# Substitutions in a minibinder for a phage terminase small subunit

The target is a P27 family phage terminase small subunit from Bacillaceae.

Target sequence: MNPEIEELYEKILEQVQQLGEIRDTDKVVIERLAFNIHTAKECEQKLLNEGFILEGLHGLKEHPAVAIKNKSEAKIREGFVLLGLDFASQLKKKASDDGKDPWSDFL

Starting binder sequence: LGERIVEALRRGDVEGARRLMRRALQDPEVAVIAYLKVMPLVQEALRHPERYSPELLRAMIQFFGDFHRALMDFLSRNQ

Here is the predicted structure of the unmutated complex.
Amino acid sequence: MNPEIEELYEKILEQVQQLGEIRDTDKVVIERLAFNIHTAKECEQKLLNEGFILEGLHGLKEHPAVAIKNKSEAKIREGFVLLGLDFASQLKKKASDDGKDPWSDFL
Amino acid sequence: LGERIVEALRRGDVEGARRLMRRALQDPEVAVIAYLKVMPLVQEALRHPERYSPELLRAMIQFFGDFHRALMDFLSRNQ
Repeated sequence: MNPEIEELYEKILEQVQQLGEIRDTDKVVIERLAFNIHTAKECEQKLLNEGFILEGLHGLKEHPAVAIKNKSEAKIREGFVLLGLDFASQLKKKASDDGKDPWSDFL
Repeated sequence: LGERIVEALRRGDVEGARRLMRRALQDPEVAVIAYLKVMPLVQEALRHPERYSPELLRAMIQFFGDFHRALMDFLSRNQ
């Protein structure tokens, strides 16, 4: 395992544990989250160094890292939803605890 | 960096919190961790709204929503 991904996983796990109960399935999601954040960062660096457009055998083509980065970013967003880390999920947690959420009307 | 954002919000310095947020949004790892560190403060405020002035509470909720949107946009930029 990449040490940078392991360190990021541990940091994310520590923060999510402070928010509530952690299930074993949440740890899997956090592990994927750490992997995809690191992947997106690496793809961004590669694109900055090499550009978005490459000379291919059949003319110009998009750098493969663009697609990989986009997929990784989508997985990060999905992981946020699965862990309830998105804004709307946090407001719904309050509503579930108290029945009615007075803050949802502000949105 | 997240700790400093939390401290700024607690003292009502929303503009300071926004400056720190923009700094965190230069690196996806820093940004995610900072966002996660702000979340417990927002949970506390939603759970115990009587502990905060209405103006500060509204500002914290708005800030959290803005941070979430900015983070999602950061993770979706032409990259």

All structures and binding effects here are computed rather than measured.

## Leucine in place of Ile33

The first mutant puts leucine in place of Ile33, in the binder's third helix, and is predicted to boost binding. Isoleucine rests against target Leu8, Lys11 and Ile12, while leucine touches Leu8 and Lys11. Elsewhere, binder Leu75 picks up target Arg77, and binder Lys37 leaves target Gln15. These small shifts don't explain the gain. The mutant becomes the working design.

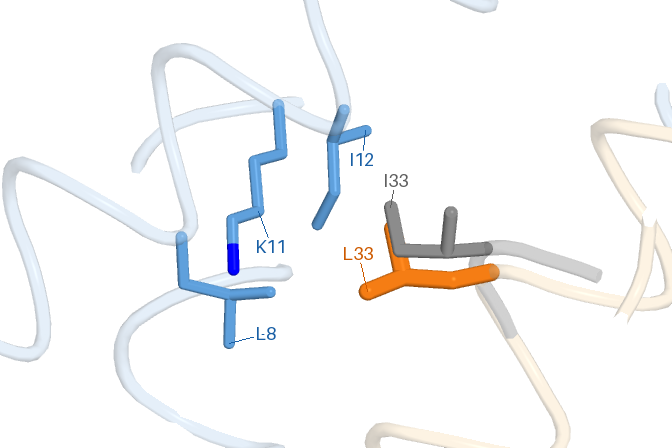
Leucine in place of binder Ile33, with the old side chain gray, the new one orange, and target Leu8, Lys11 and Ile12 blue. The close-ups each come from a single predicted structure, whose polar contacts are dashed; only those that persist from model to model count as bonds in the text.

## Lysine in place of Asp27, tryptophan in place of Leu36

Lysine at binder loop position 27, together with tryptophan at 36 in helix 3, brings a large predicted loss. Asp27 forms a salt bridge with target Lys41, and Leu36 nestles among target Ile12, Gln15 and Leu85. The mutant cannot be placed reliably on the target. Charge repulsion and crowding are both plausible causes.

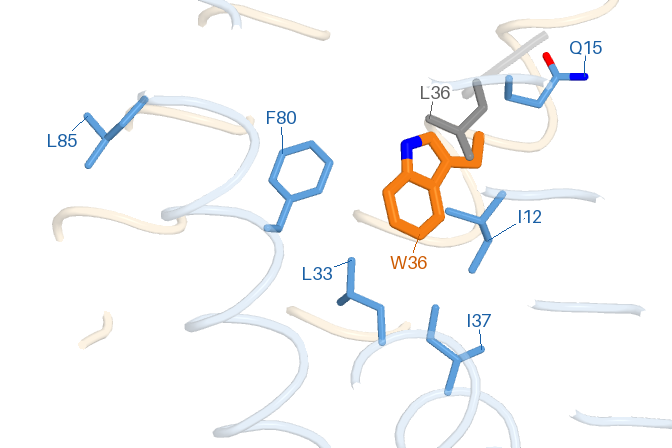
Tryptophan in place of binder Leu36, with target Ile12, Gln15, Phe80 and Leu85.

## Glycine in place of Leu36

Glycine in place of binder Leu36 is computed to be highly unfavorable. No dependable bound arrangement emerges. Glycine has no side chain to offer target Ile12, Gln15 and Leu85, and its flexibility may also loosen the helix. Leucine stays.

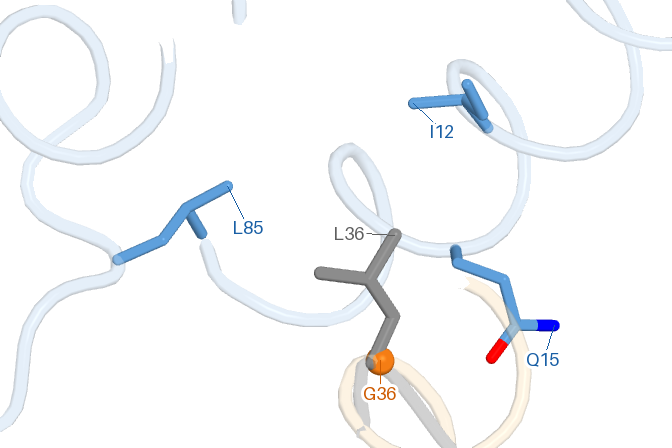
Glycine in place of binder Leu36, overlaid on the working design's pose beside target Ile12, Gln15 and Leu85.

## Tyrosine in place of Pro28

Tyrosine in place of Pro28, at the start of binder helix 3, gives a large predicted gain. Proline touches only target Lys41. Tyrosine lies against target Ala40, Lys41, Glu44 and Glu73, and hydrogen bonds to Glu44, Lys69 and Glu73. A ring tipped with a hydroxyl probably suits this charged patch because it covers surface while giving polar groups a partner.

The gain comes even though binder Glu29 loses a salt bridge to target Lys41, and the binder's Arg77 ends up near the like-charged target Lys69. Tyr28 joins the working design.

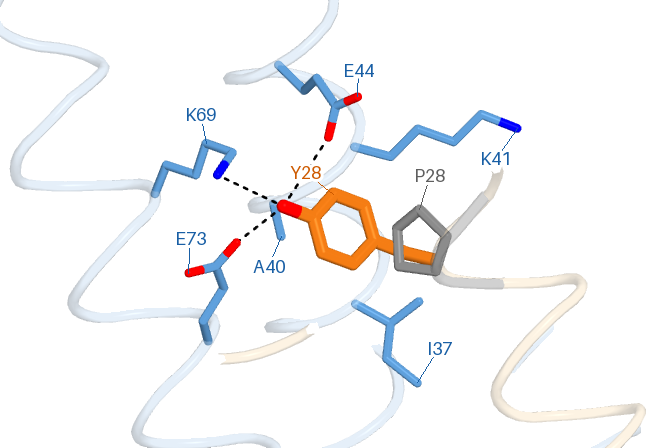
Tyrosine in place of binder Pro28, with target Ala40, Lys41, Glu44, Lys69 and Glu73.

## Isoleucine in place of Met39, valine in place of Pro40

Farther along binder helix 3, isoleucine at 39 and valine at 40 are together predicted to boost binding. Ile39 keeps methionine's contacts with target Leu19, Leu85 and Gln90. Val40 touches target Leu19, as proline does, and adds Gln18. Removing a mid-helix proline may also steady the backbone, but neither substitution can be credited alone. Both are carried forward.

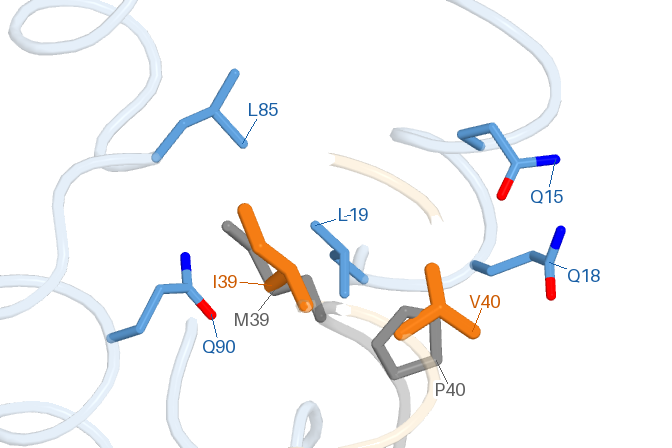
Isoleucine and valine in place of binder Met39 and Pro40, with target Gln18, Leu19, Leu85 and Gln90.

## Phenylalanine in place of Gln43, asparagine in place of Leu75

With phenylalanine at 43 in binder helix 3 and asparagine at 75 in helix 4, the predicted loss is large. Gln43 touches target Leu19 and hydrogen bonds to the side chain and backbone of target Gln90. Leu75 leans on target Glu73, Ile76 and Arg77. The mutant's position on the target is uncertain, but phenylalanine cannot reproduce glutamine's side-chain hydrogen bonds, and asparagine offers less nonpolar surface than leucine. Either could be responsible.

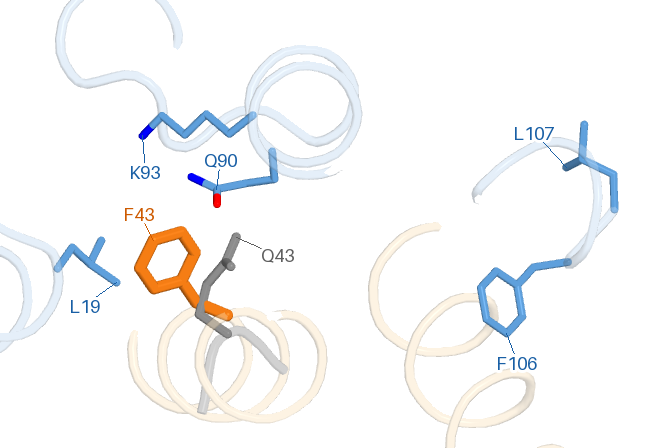
Phenylalanine in place of binder Gln43, with target Leu19, Gln90 and Lys93.

## Glutamate in place of Leu36

Glutamate in place of binder Leu36 is predicted to diminish binding sharply. Modelling yields no trustworthy complex. Leucine's partners include the hydrophobic target residues Ile12 and Leu85, and burying a negative charge between them is likely to be costly.

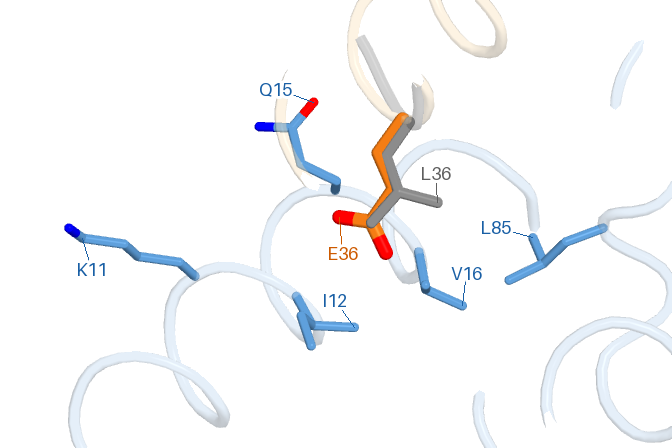
Glutamate in place of binder Leu36, overlaid on the working design's pose beside target Ile12, Gln15 and Leu85.

## Tyrosine in place of Gln43, valine in place of His68

Pairing tyrosine at binder position 43 with valine at 68, in helix 4, is computed to be strongly unfavorable. Tyr43 still touches target Leu19 but gives up the hydrogen bonds to Gln90. Histidine lies against target Asp86 and Phe87, whereas the shorter valine finds no lasting partner. Binder Ile39 also loses target Gln90, and binder Leu46 loses target Lys94. This end of the interface seems to loosen, and the pair is dropped.

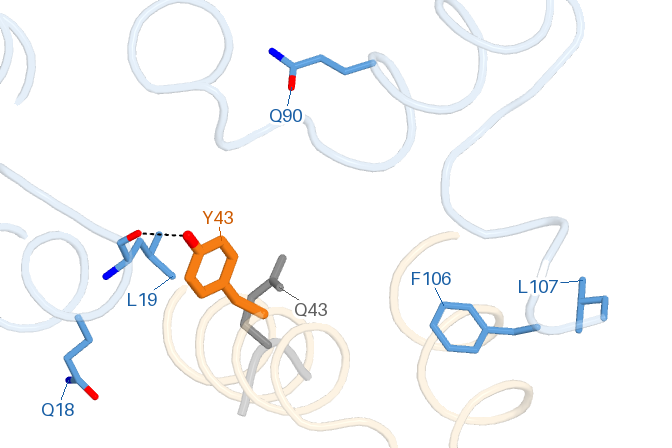
Tyrosine in place of binder Gln43, with target Gln18, Leu19 and Gln90.

## Isoleucine in place of Val32

Isoleucine in place of Val32, in binder helix 3, leaves predicted binding essentially unchanged. Both side chains sit against target Ile37 and Phe80. This hydrophobic spot appears to accept an extra carbon without rewarding it, so the working design keeps valine.

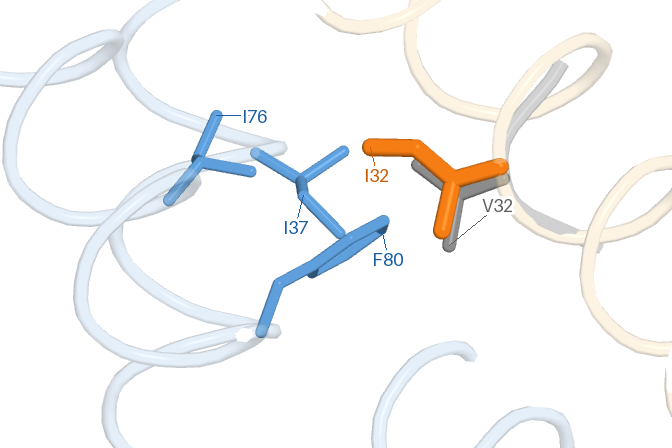
Isoleucine in place of binder Val32, with target Ile37, Ile76 and Phe80.

## Tryptophan in place of Tyr35, methionine in place of Arg47

Tryptophan at 35 and methionine at 47, both in binder helix 3, produce a large predicted loss. Like tyrosine, Trp35 contacts target Phe80 and hydrogen bonds to the backbone of target Leu85. Arg47 has no consistent target partner, and Met47 only grazes target Lys94 and Asp97. Target Phe87 loses touch with binder Ile61, though its backbone gains a hydrogen bond with binder His68. The contacts don't account for so large a drop.

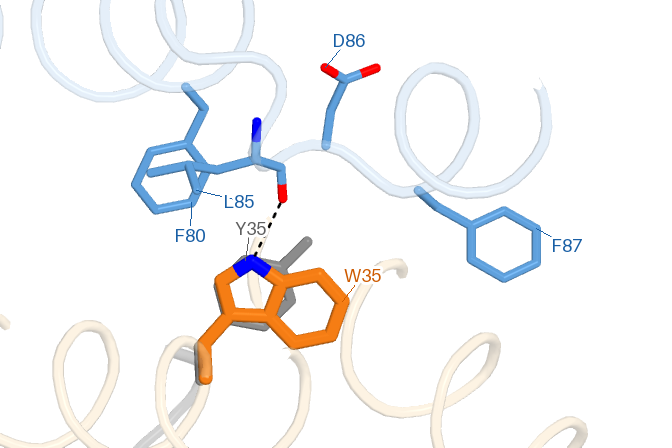
Tryptophan in place of binder Tyr35, with target Phe80, Leu85, Asp86 and Phe87.

## Arginine in place of Glu29, isoleucine in place of Leu33

Arginine at 29 in binder helix 3, combined with a return to isoleucine at 33, is computed to be roughly neutral. Arg29 stays against target Leu8 and trades glutamate's salt bridge with target Lys41 for one with Glu7, while approaching the target's positive Lys11. Either residue at 33 now touches target Leu8, Lys11 and Ile12. One salt bridge may simply compensate for the other. Neither substitution is kept.

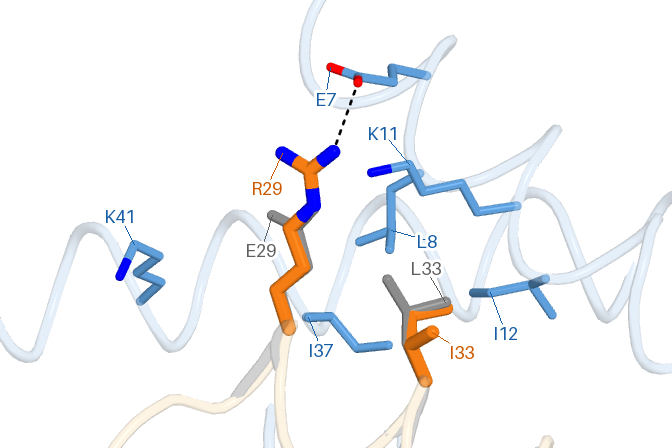
Arginine and isoleucine in place of binder Glu29 and Leu33, with target Glu7, Leu8, Lys11, Ile12 and Lys41.

## Aspartate in place of Gly65, phenylalanine in place of Met72

In binder helix 4, aspartate at 65 and phenylalanine at 72 are predicted to diminish binding. Glycine merely brushes target Phe87, whereas aspartate sits against it. Phe72 retains methionine's partners, target Arg77 and Phe80. A charge beside a hydrophobic ring may be costly, or rigid phenylalanine may fit less well than flexible methionine. This mutant cannot separate those possibilities.

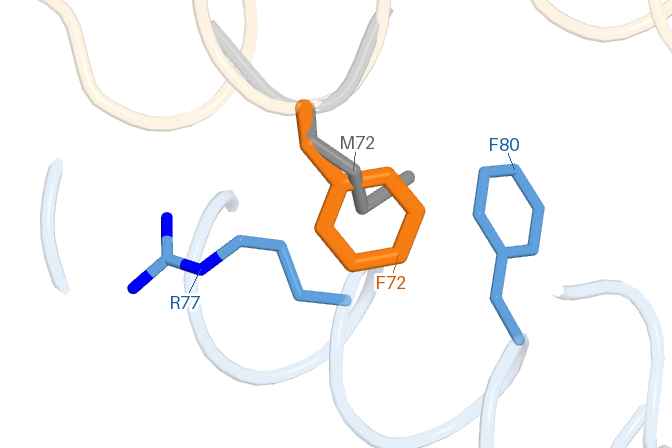
Phenylalanine in place of binder Met72, with target Arg77 and Phe80.

## Phenylalanine in place of Ile39

Phenylalanine in place of binder Ile39 results in a predicted loss. The ring meets the same target residues, Leu19, Leu85 and Gln90, but neighboring contacts change. Binder Gln43 exchanges a hydrogen bond to target Gln90 for one to the backbone of Leu19. Binder Phe64 and Leu46 lose target Gln90 and Lys94, respectively. The added bulk probably disturbs the surrounding fit, and isoleucine stays.

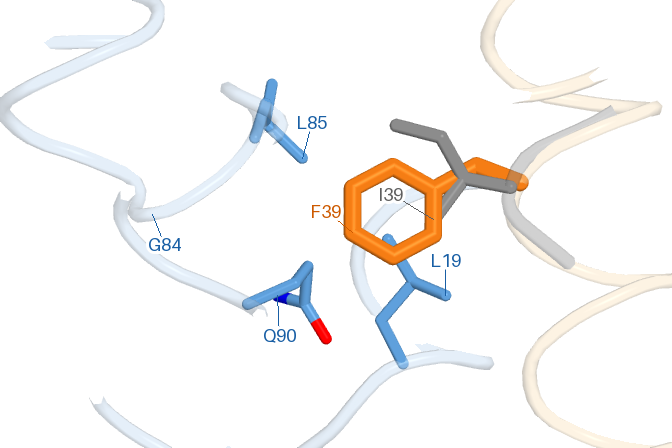
Phenylalanine in place of binder Ile39, with target Leu19, Gly84, Leu85 and Gln90.

## Isoleucine in place of Leu33

On its own, isoleucine in place of binder Leu33 makes little difference to predicted binding. Both isomers contact target Leu8, Lys11 and Ile12. Leucine's earlier advantage may therefore depend on the surrounding sequence, which has since changed. The working design retains Leu33.

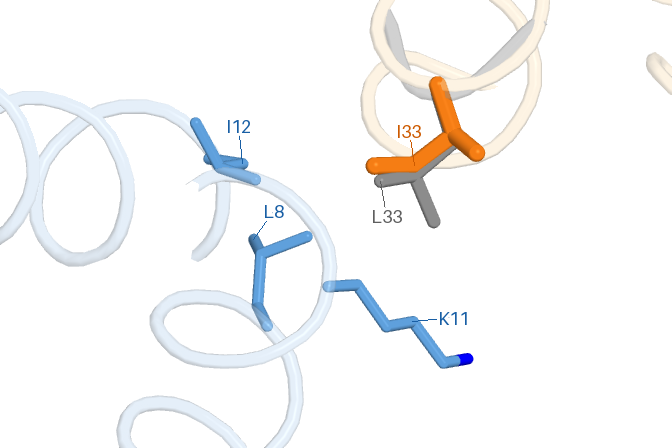
Isoleucine in place of binder Leu33, with target Leu8, Lys11 and Ile12.

## Alanine in place of Leu36

Alanine in place of binder Leu36 is computed to be unfavorable. It reaches target Gln15 but falls short of Ile12 and Leu85, although binder Tyr35 now leans on Leu85. The loss is milder than with glycine or glutamate, perhaps because alanine supports the helix and buries no charge, even as it underfills the site.

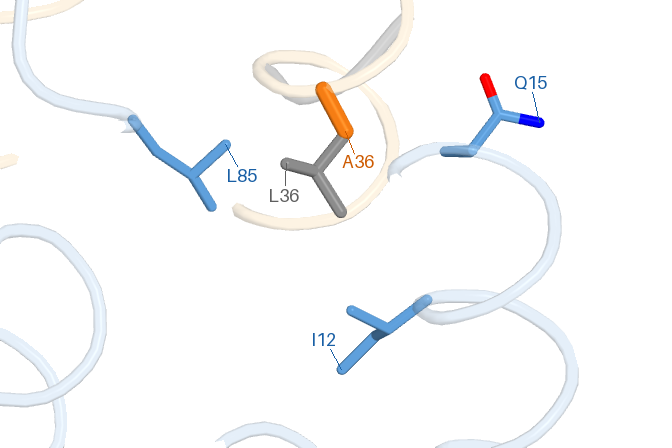
Alanine in place of binder Leu36, with target Ile12, Gln15 and Leu85.

## Leucine in place of Ile61

With leucine in place of Ile61 in binder helix 4, predicted binding holds about level. Leucine keeps the contact with target Phe87 and adds Trp103 and Leu107, near the target's C terminus. Touching more residues does not necessarily improve a design, and Ile61 remains.

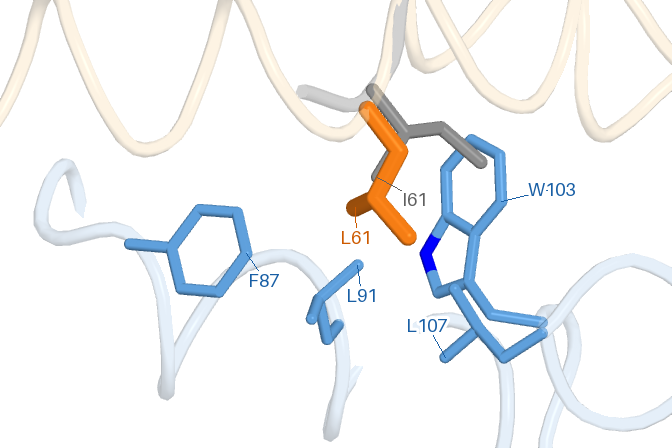
Leucine in place of binder Ile61, with target Phe87, Leu91, Trp103 and Leu107.

## Methionine in place of Leu36, phenylalanine in place of Leu46

Methionine at 36 and phenylalanine at 46, both in binder helix 3, are predicted to diminish binding greatly. Met36 keeps target Ile12 and Gln15 but loses Leu85. Phe46 preserves the contact with target Lys94, adds a backbone hydrogen bond to it, and reaches target Leu91. A poorer fit at 36 would agree with the other mutants there, though Phe46 may contribute too.

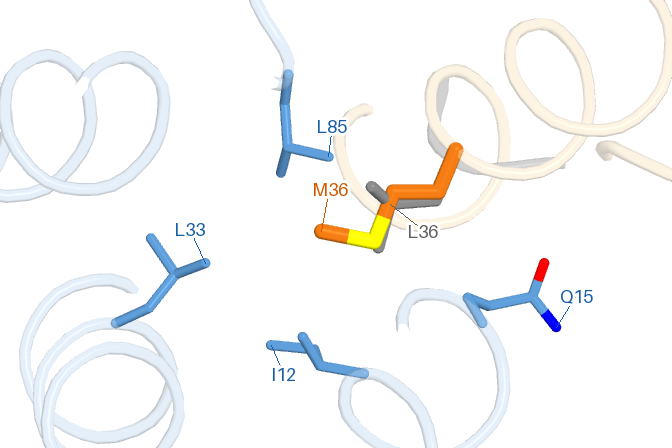
Methionine in place of binder Leu36, with target Ile12, Gln15 and Leu85.

## Leucine in place of Glu29

Putting leucine in place of binder Glu29 leads to a predicted loss. Leucine still touches target Leu8 but cannot form the salt bridge with Lys41, and binder Leu33 slips away from target Ile12. Arginine, which finds a different salt bridge, is tolerated here alongside Ile33, suggesting that this position benefits from a charge with a partner.

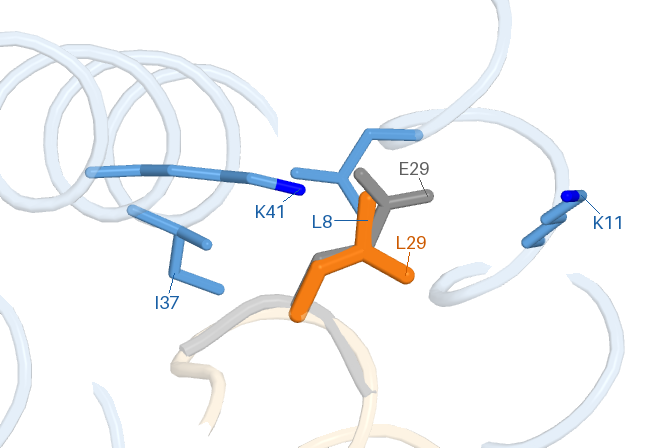
Leucine in place of binder Glu29, with target Leu8, Lys11, Ile37 and Lys41.

## The final design: Tyr28, Leu33, Ile39 and Val40

The best design overall has tyrosine in place of Pro28, leucine in place of Ile33, isoleucine in place of Met39 and valine in place of Pro40. It shows a large predicted gain over the starting binder, and its interface is modelled with confidence.

Final binder sequence: LGERIVEALRRGDVEGARRLMRRALQDYEVAVLAYLKVIVLVQEALRHPERYSPELLRAMIQFFGDFHRALMDFLSRNQ

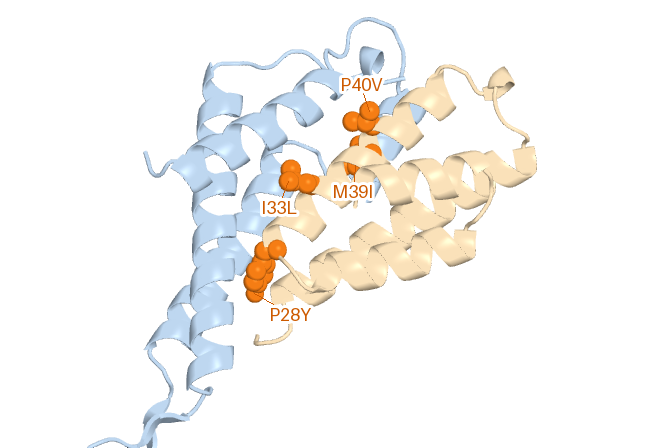
The whole final complex, with the target pale blue, the binder pale orange, and side chains that differ from the start as orange spheres.

## What this target wants from a binder

The predictions favor a hydrophobic stripe of medium-sized side chains along binder helix 3. At its center is Leu36, against target Ile12, Gln15 and Leu85. Valine or isoleucine serves at 32, and leucine or isoleucine at 33. Ile39 and Val40 are favored as a pair beside target Leu19. From helix 4, binder Leu71 and Met72 cover target Phe80, while binder Ile61, Phe64 and His68 cover target Phe87, though their individual importance is less certain.

Around that core, the predictions favor polar groups with partners. Binder Tyr28, hydrogen bonded to target Lys69 and Glu73, gives the largest predicted gain of any single substitution. A salt-bridging residue appears useful at 29. Binder Gln43 and Tyr35, which hydrogen bond to target Gln90 and the Leu85 backbone respectively, look worth preserving, although they are changed only in double mutants.

The substitutions to avoid are those that shrink Leu36 or put a negative charge there, place a bulky ring at 39, or leave 29 without a salt bridge. Aromatic residues at 43 also warrant caution, since both mutants carrying one show large predicted losses.